# Fitting a minibinder to a methyltransferase strand edge

An exposed strand edge poses a double chemical problem: its backbone needs hydrogen-bond partners, while the oily side chains around it need covering. Here the edge belongs to a methyltransferase type 12 domain-containing protein from Protostomia. All structures and binding effects below are computed, not measured.

Target sequence: MIRYSVLHFTKMLVADAAERNKQPILDVLKSYLPAATSTKVLEIASGTGQHVSHFAEHLPDVTWQPSDITHAYLQSISAHIQHKKLTNVLPPIKVDITTPLEQWSLQDLKPETYDMIYNSNMVHISPWETSQGLFKAAGYLLKKDGVLFMYGPFKINGLLTPESNICFNEYLISQ

Starting binder: QSSVILTLMLPMRKRPKSDEPLDKEELDEAADVALRIVLDILNGIDIPGAEVLDDDTVRIRLAQGDYEFDITIIEA

The two are predicted to dock like this:
Amino acid sequence: MIRYSVLHFTKMLVADAAERNKQPILDVLKSYLPAATSTKVLEIASGTGQHVSHFAEHLPDVTWQPSDITHAYLQSISAHIQHKKLTNVLPPIKVDITTPLEQWSLQDLKPETYDMIYNSNMVHISPWETSQGLFKAAGYLLKKDGVLFMYGPFKINGLLTPESNICFNEYLISQ
Amino acid sequence: QSSVILTLMLPMRKRPKSDEPLDKEELDEAADVALRIVLDILNGIDIPGAEVLDDDTVRIRLAQGDYEFDITIIEA
Repeated sequence: MIRYSVLHFTKMLVADAAERNKQPILDVLKSYLPAATSTKVLEIASGTGQHVSHFAEHLPDVTWQPSDITHAYLQSISAHIQHKKLTNVLPPIKVDITTPLEQWSLQDLKPETYDMIYNSNMVHISPWETSQGLFKAAGYLLKKDGVLFMYGPFKINGLLTPESNICFNEYLISQ
Repeated sequence: QSSVILTLMLPMRKRPKSDEPLDKEELDEAADVALRIVLDILNGIDIPGAEVLDDDTVRIRLAQGDYEFDITIIEA
């Protein structure tokens, strides 16, 4: 029935910014994925699902795990996956990145599972606790040599200074 | 404001050849330092002691826990 097909279609949310930037991001992201088969990527705060569905469509050898906190987004992610008939995208999981990783155990996440963690726009526009959660999750969930890949509007003024290998005791808050 | 791709190559663990179990508290401390360093770089603050690998990439080594990670910043 055409009516029921339209109802499925209306759960599919679309953001204009995600449509514009999905391909430029993919063009760079490809170079940070290992060439091995069975590469796994976790997406934190997938939003509408436009990015993960686009990436998965163009990278069929990669397995994608989308996530978000908002029920409407989880439904939209699923709708994008179904619309494109993707087989390399896992069902979206509910993740609140600000919660302790131990509370994530309900999602059955094991350490060192992913080759990449991908996020768009979280660090720039989110509370400090959100950024802390993202980096802590990356430290626990990434494989050795895994990549945390972030896209966002950032201000960059930094010059990278040349330096020898030095202990960073002054930068650790050892209490 | 620029559109930026920031990647961290995070072996957020002890140096190569360590097979010790993950110490969650050490990882969390290392993650906090990594976040602060990323924010300093984005704000134009020099990171003394970072090893420059190329124009866009620095390597950071933490004495506590012997953790190492690379930070790459790409303007899009």

The binder has 76 residues, so higher numbers always belong to the target; lower-numbered target residues are identified as such. Each mutant is made from the running best, initially the starting binder, and only improvements carry forward.

## The paired strand and its flanks

If Val4 to Ile, Leu6 to Ile and Ala50 to Leu were the only differences, would binding remain the same? Val4 and Leu6 form backbone hydrogen bonds with the target's Gly152 and Met150; Ala50 has no stable contact.

Prediction: No, it would decrease. Both backbone bonds disappear, suggesting that the altered strand pairs poorly.

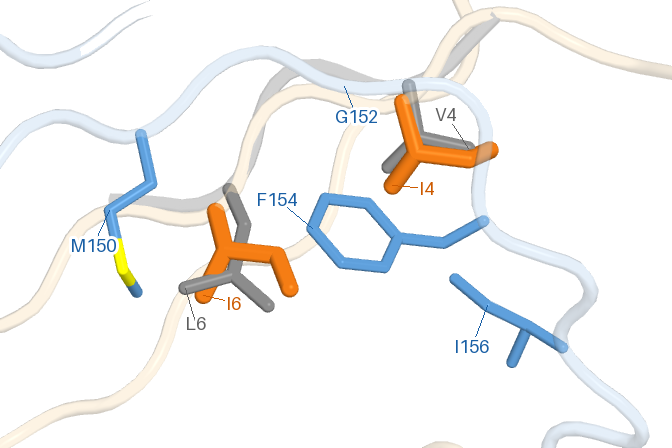
Val4 to Ile and Leu6 to Ile, old side chains gray and new orange, with target Met150, Gly152, Phe154 and Ile156 in blue. Here and below, any dashes link polar atoms that lie close in one sampled model; only those that persist from model to model count as bonds in the text.

Do Gln1 to Met, Leu8 to Ile and Ile74 to Thr reduce binding? Gln1 grazes Phe154, Leu8 meets Phe135 and Leu148, and Ile74 rests against target Tyr32.

Prediction: Yes, they reduce it. Met1 and Ile8 add contacts, but Thr74 only brushes target Tyr32. Losing that hydrophobic cover may outweigh the gains.

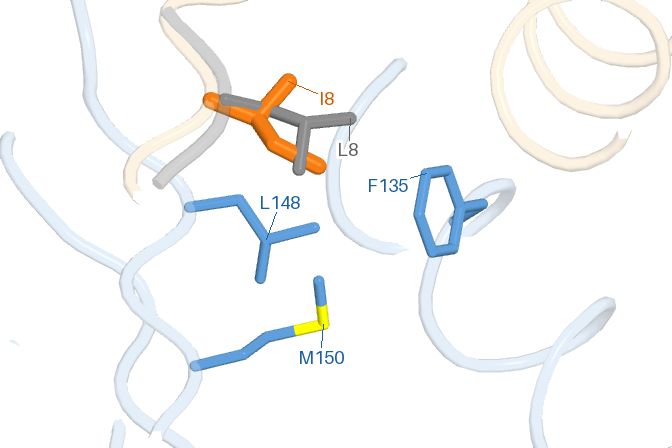
Leu8 to Ile beside target Phe135, Leu148 and Met150.

Are Val4 to Leu, Val52 to Leu and Val58 to Trp an upgrade for binding? The valines contact Gly152, Pro162 and Leu160, respectively.

Prediction: No, they are a downgrade. The binder shifts and all those contacts vanish, perhaps because the larger side chains fit poorly in the original orientation.

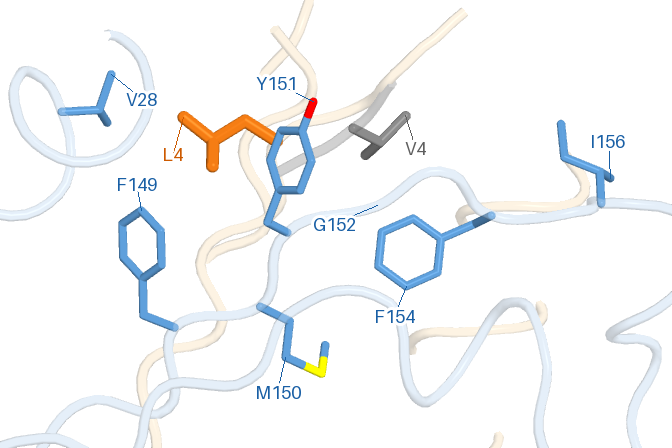
Val4 to Leu near target Met150, Tyr151, Gly152 and Phe154.

Do Ser3 to Phe, Met9 to His and Gly44 to Tyr undermine what the running best does well? Ser3 hydrogen-bonds to Tyr151, Met9 lies against Asp145, and Gly44 skims Asn157.

Prediction: Yes, they undermine it. Phe3 and Tyr44 find packing partners as the binder moves, but phenylalanine cannot supply serine's hydrogen bond, a plausible cost.

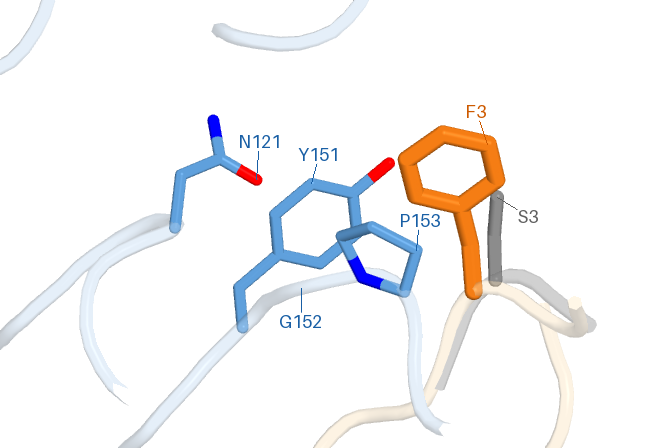
Ser3 to Phe near target Tyr151 and Pro153, with the old binder overlaid on the new pose.

Tighter or looser binding after Leu22 to Met, Val38 to Ala and Asp56 to Ser? Leu22 touches Pro111, Glu112 and Tyr140, Val38 meets Phe135, and Asp56 grazes Leu160.

Prediction: Looser. Ala38 still reaches Phe135, but Met22 loses its partners and Arg13 its salt bridge to Glu112, probably weakening that rim.

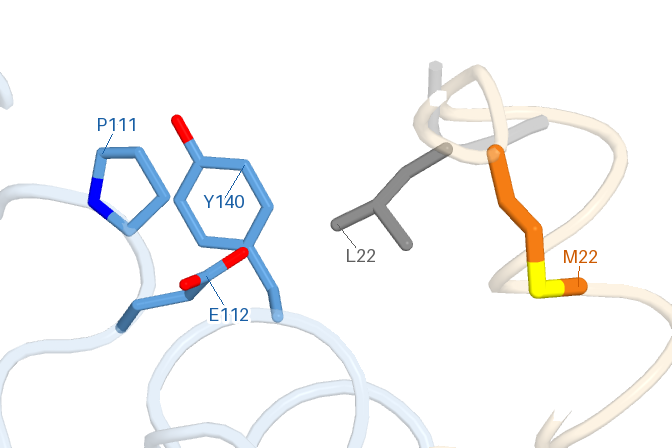
Leu22 to Met with target Pro111, Glu112 and Tyr140.

## The helix ends and neighboring strand

Would Val4 to Ile, Leu27 to Arg and Glu75 to Arg be considered affinity-maturing? Val4 sits against Phe154 and Ile156, Leu27 against Tyr140, and Glu75 just reaches Ile156.

Prediction: Yes, they mature affinity, and this mutant becomes the running best. In a shifted pose, Ile4 keeps valine's contacts, Arg75 has no firm partner, and Arg27 takes over the Glu112 salt bridge from Arg13. That charge pairing may help, though no substitution is tested alone.

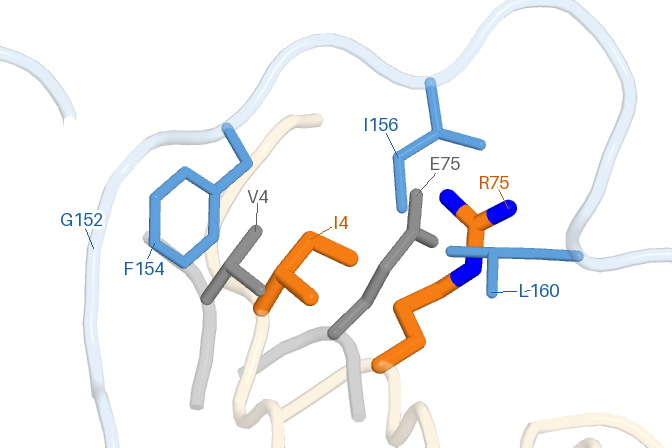
Val4 to Ile and Glu75 to Arg with target Gly152, Phe154, Ile156 and Leu160.

If Leu6 to Phe, Asp46 to Glu and Ile47 to Met were the only differences, would binding remain the same? Leu6 pairs with Met150, Asp46 brushes the target around Phe168, and Ile47 has no lasting contact.

Prediction: Yes, about the same. Phe6 keeps the backbone bond and reaches Phe154, so a ring appears tolerable here.

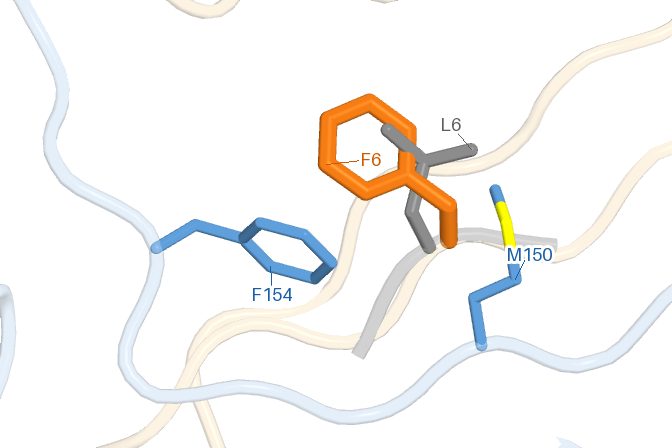
Leu6 to Phe beside target Met150 and Phe154.

Do Met12 to Pro, Leu42 to Glu and Ile45 to Glu reduce binding? Met12 touches Leu142 and Lys144, Leu42 touches Phe154, and Ile45 lacks a steady partner.

Prediction: No, they increase it, and all three carry forward. The binder shifts, and Glu42 retains Phe154 while hydrogen-bonding to His124, the Lys155 backbone and, through its own backbone, Asn157. Pro12 and Glu45 make no stable contacts, so this polar network is the likeliest explanation.

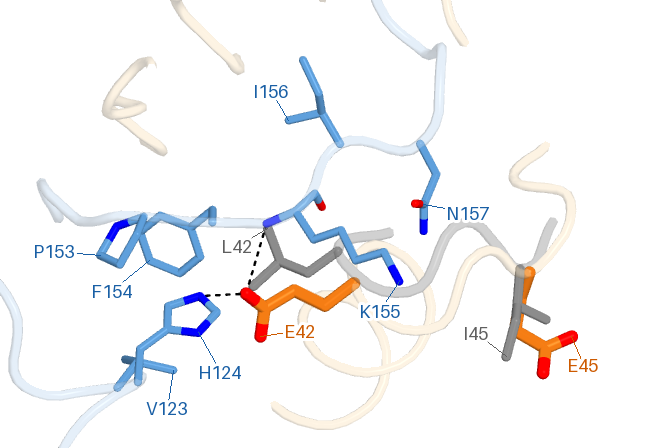
Leu42 to Glu and Ile45 to Glu with target His124, Phe154, Lys155 and Asn157.

Are Gln1 to Tyr, Glu42 to Asp and Val58 to Met an upgrade? Gln1 grazes Pro153, Glu42 holds its polar network, and Val58 covers Leu159 and Leu160.

Prediction: No, they are a sideways move. Asp42 still bonds to His124 and Lys155, suggesting that a shorter carboxylate can serve. Tyr1 also bonds to His124, without evident net benefit.

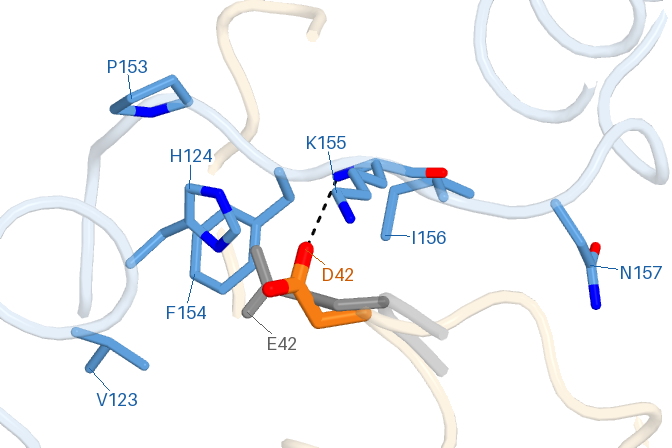
Glu42 to Asp near target His124, Phe154 and Lys155.

Do Met9 to Arg, Ala31 to Ile and Asp55 to Asn undermine the running best? Met9 contacts Asp145, Ala31 faces Phe135, and Asp55 skims Leu160.

Prediction: Yes, severely. Arg9 gains a bond to the Asp145 backbone and Ile31 reaches Gly139, but Arg27 no longer nestles against Glu112. Extra bulk at position 31 may unseat the helix.

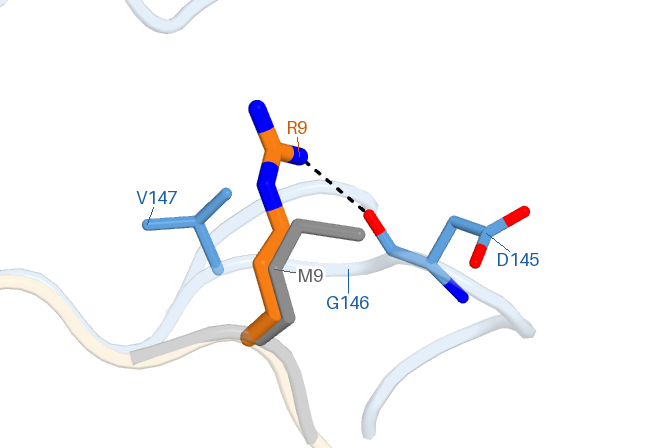
Met9 to Arg beside target Asp145, Gly146 and Val147.

Tighter or looser after Glu42 to Phe, Asn43 to Tyr and Thr72 to Phe? Glu42 bonds to His124 and Lys155, while Asn43 lightly touches Asn157 and Thr72 brushes target Tyr32.

Prediction: Looser. The pose changes, with Phe42 against Val123, Phe154 and Ile156, and Phe72 against target Tyr32. This packing apparently cannot replace the carboxylate's hydrogen bonds.

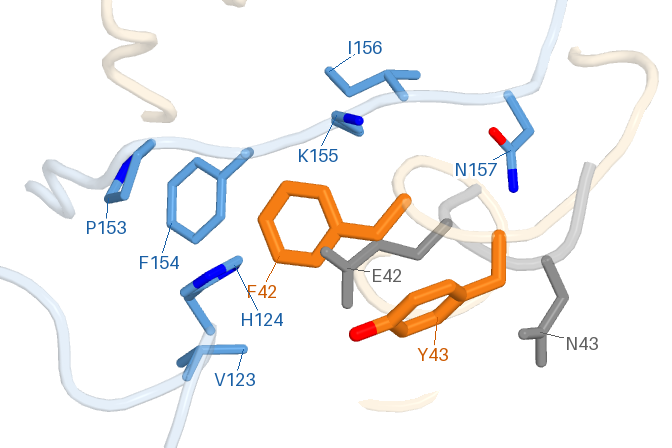
Glu42 to Phe and Asn43 to Tyr with target Val123, His124, Phe154 and Asn157.

Would Ile4 to Thr, Leu8 to Ile and Asn43 to Gln mature affinity? Ile4 meets Phe154 and Ile156, Leu8 meets Phe135 and Leu148, and Asn43 grazes Asn157.

Prediction: No, affinity stays about flat. Ile8 loses Phe135 but remains paired with Leu148. Thr4 keeps its packing and adds bonds to the target backbone, suggesting that its beta-branched shape, shared with valine and isoleucine, suits this spot.

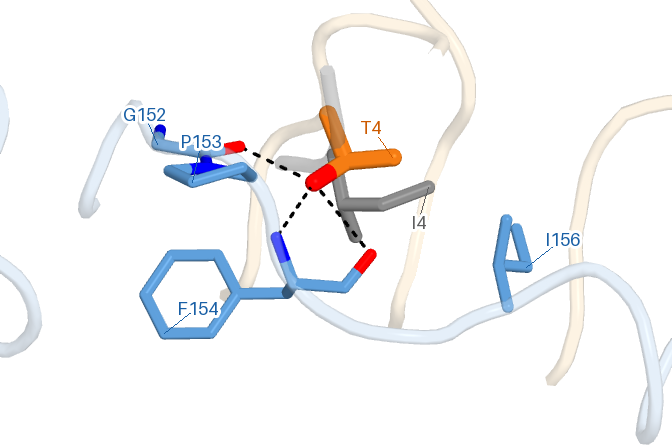
Ile4 to Thr near target Gly152, Phe154 and Ile156.

If Ile4 to Val, Ala31 to Arg and Glu42 to Leu were the only differences, would binding remain the same? Ile4 pairs with Gly152, Ala31 faces Phe135, and Glu42 bonds to His124.

Prediction: No, it would decrease sharply. Val4 preserves its contacts, but Leu42 loses the polar network and Arg31 extends to Lys136. Missing bonds and crowding may compound each other.

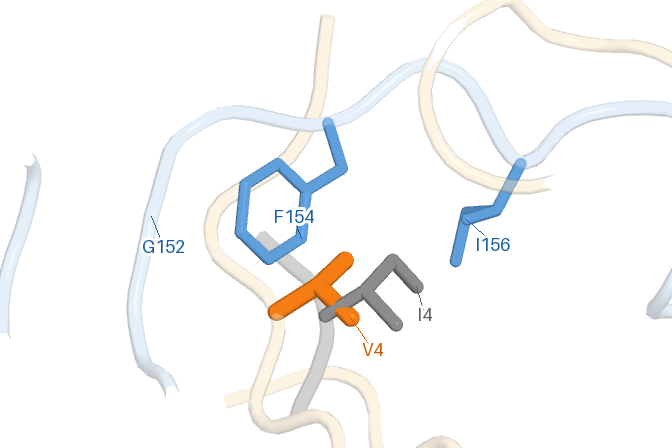
Ile4 to Val beside target Gly152, Phe154 and Ile156.

Do Leu8 to Ile, Glu42 to Leu and Asp56 to Asn reduce binding? Leu8 touches Phe135 and Leu148, Glu42 bonds to His124 and Lys155, and Asp56 skims Leu160.

Prediction: Yes, they reduce it. Ile8 keeps its partners as the binder moves, whereas Leu42 offers only packing, again pointing to the missing carboxylate.

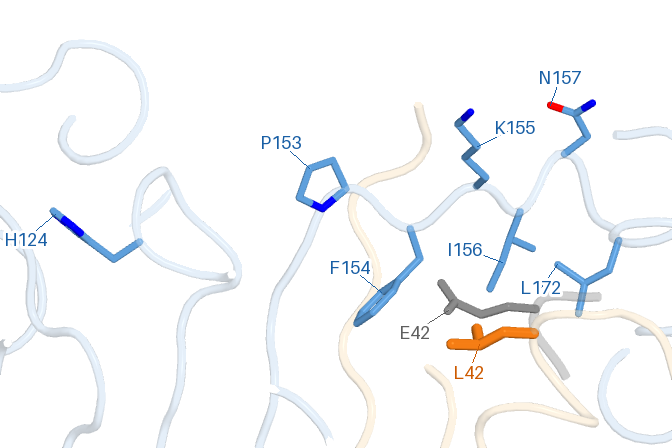
Glu42 to Leu with target His124, Phe154, Lys155 and Ile156.

## The sheet and the helix face

Are Leu8 to Tyr, Gly44 to Thr and Arg75 to Ile an upgrade? Leu8 pairs with Leu148, Gly44 grazes Asn157, and Arg75 now lies against Leu160.

Prediction: No, they are a steep downgrade. The binder repositions, Tyr8 meets target Tyr32, Val147 and Phe149, and both the Leu148 pairing and the Arg27 salt bridge break. Tyrosine is probably too large for leucine's niche.

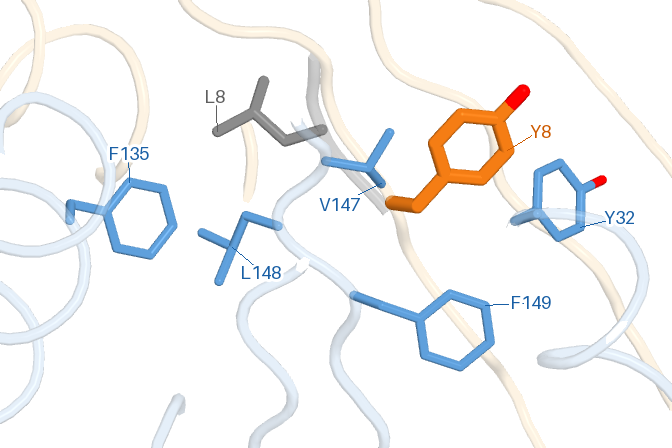
Leu8 to Tyr with target Tyr32, Phe135, Val147, Leu148 and Phe149.

Do Asp19 to Glu, Val58 to Met and Arg75 to Glu undermine the running best? Asp19 brushes Lys144, while Val58 and Arg75 both contact Leu160.

Prediction: Yes, they undermine it. Met58 adds Phe168, but Glu19 loses touch and Glu75 hardly reaches Leu160. Since Met58 is tolerated in an earlier mutant, the charge reversal at position 75 is a likelier cause.

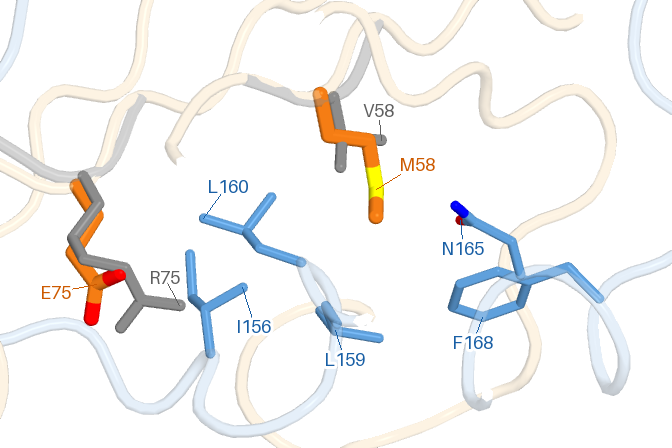
Val58 to Met and Arg75 to Glu near target Leu159, Leu160 and Phe168.

Tighter or looser after Asp28 to Ala, Ala34 to Met and Arg75 to Pro? Asp28 skims Lys136, Ala34 faces Phe135, and Arg75 touches Leu160.

Prediction: Much looser. Met34 keeps Phe135, Pro75 leaves Leu160, and Glu42 loses its Lys155 bond. Contacts alone hardly explain so large a drop; proline may distort its strand, or methionine may crowd the helix.

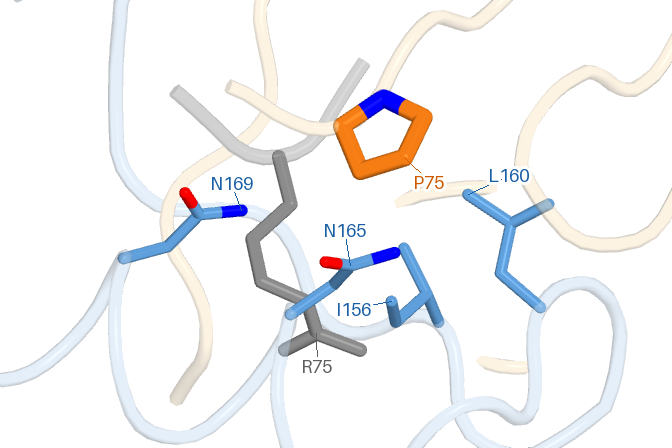
Arg75 to Pro with target Ile156, Leu160, Asn165 and Asn169.

Would Arg13 to Val, Leu35 to Glu and Asp56 to Glu mature affinity? Arg13 forms a salt bridge with Asp145, Leu35 nestles among Trp128, Ser131, Gln132 and Phe135, and Asp56 grazes Leu160.

Prediction: No, they erode it greatly. The salt bridge disappears, Glu35 retains only Phe135, and Leu39 and Glu42 lose Trp128 and His124, respectively. A charge on this largely hydrophobic face probably dislodges the helix.

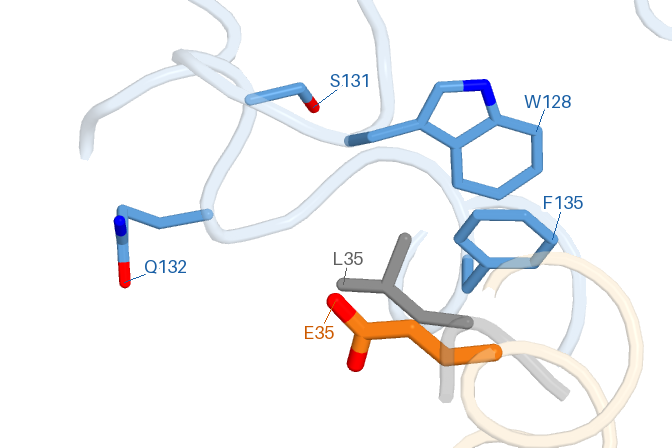
Leu35 to Glu beside target Trp128, Ser131, Gln132 and Phe135.

## The whole interface

The best design combines Val4 to Ile, Leu27 to Arg and Glu75 to Arg with Met12 to Pro, Leu42 to Glu and Ile45 to Glu. It is predicted to bind far better than the start, with a confidently modelled interface.

Final binder: QSSIILTLMLPPRKRPKSDEPLDKEERDEAADVALRIVLDIENGEDIPGAEVLDDDTVRIRLAQGDYEFDITIIRA

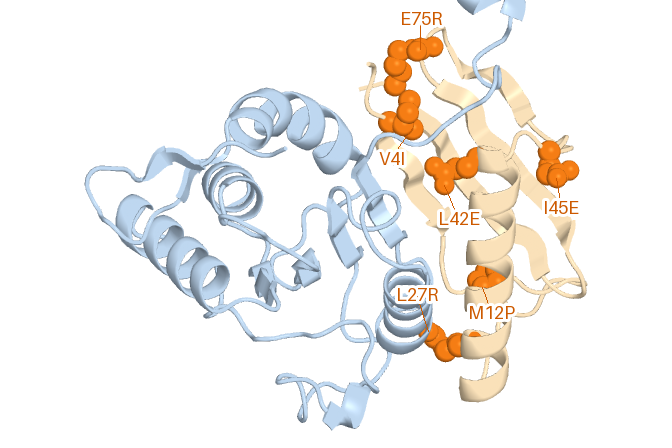
The final complex, with the target pale blue, the binder pale orange and side chains that differ from the start as orange spheres.

The predictions favor a binder strand whose positions 4, 6 and 8 pair with target Gly152, Met150 and Leu148. Position 4 suits a beta-branched residue, 6 leucine or phenylalanine, and 8 a medium aliphatic side chain. On the helix, they favor small residues at 31 and 34 and leucine at 35 against Phe135, flanked by Arg27 near Glu112 and a carboxylate at 42 near His124 and the Lys155 backbone. Ile74 and Arg75 appear worth keeping.

Because the substitutions come in groups, these preferences remain inferences. The predictions argue most strongly against tyrosine at 8, bulk at 31 or 34, a negative charge at 35 and proline at 75, and consistently against trading the hydrogen bonds at 42 for hydrophobic packing.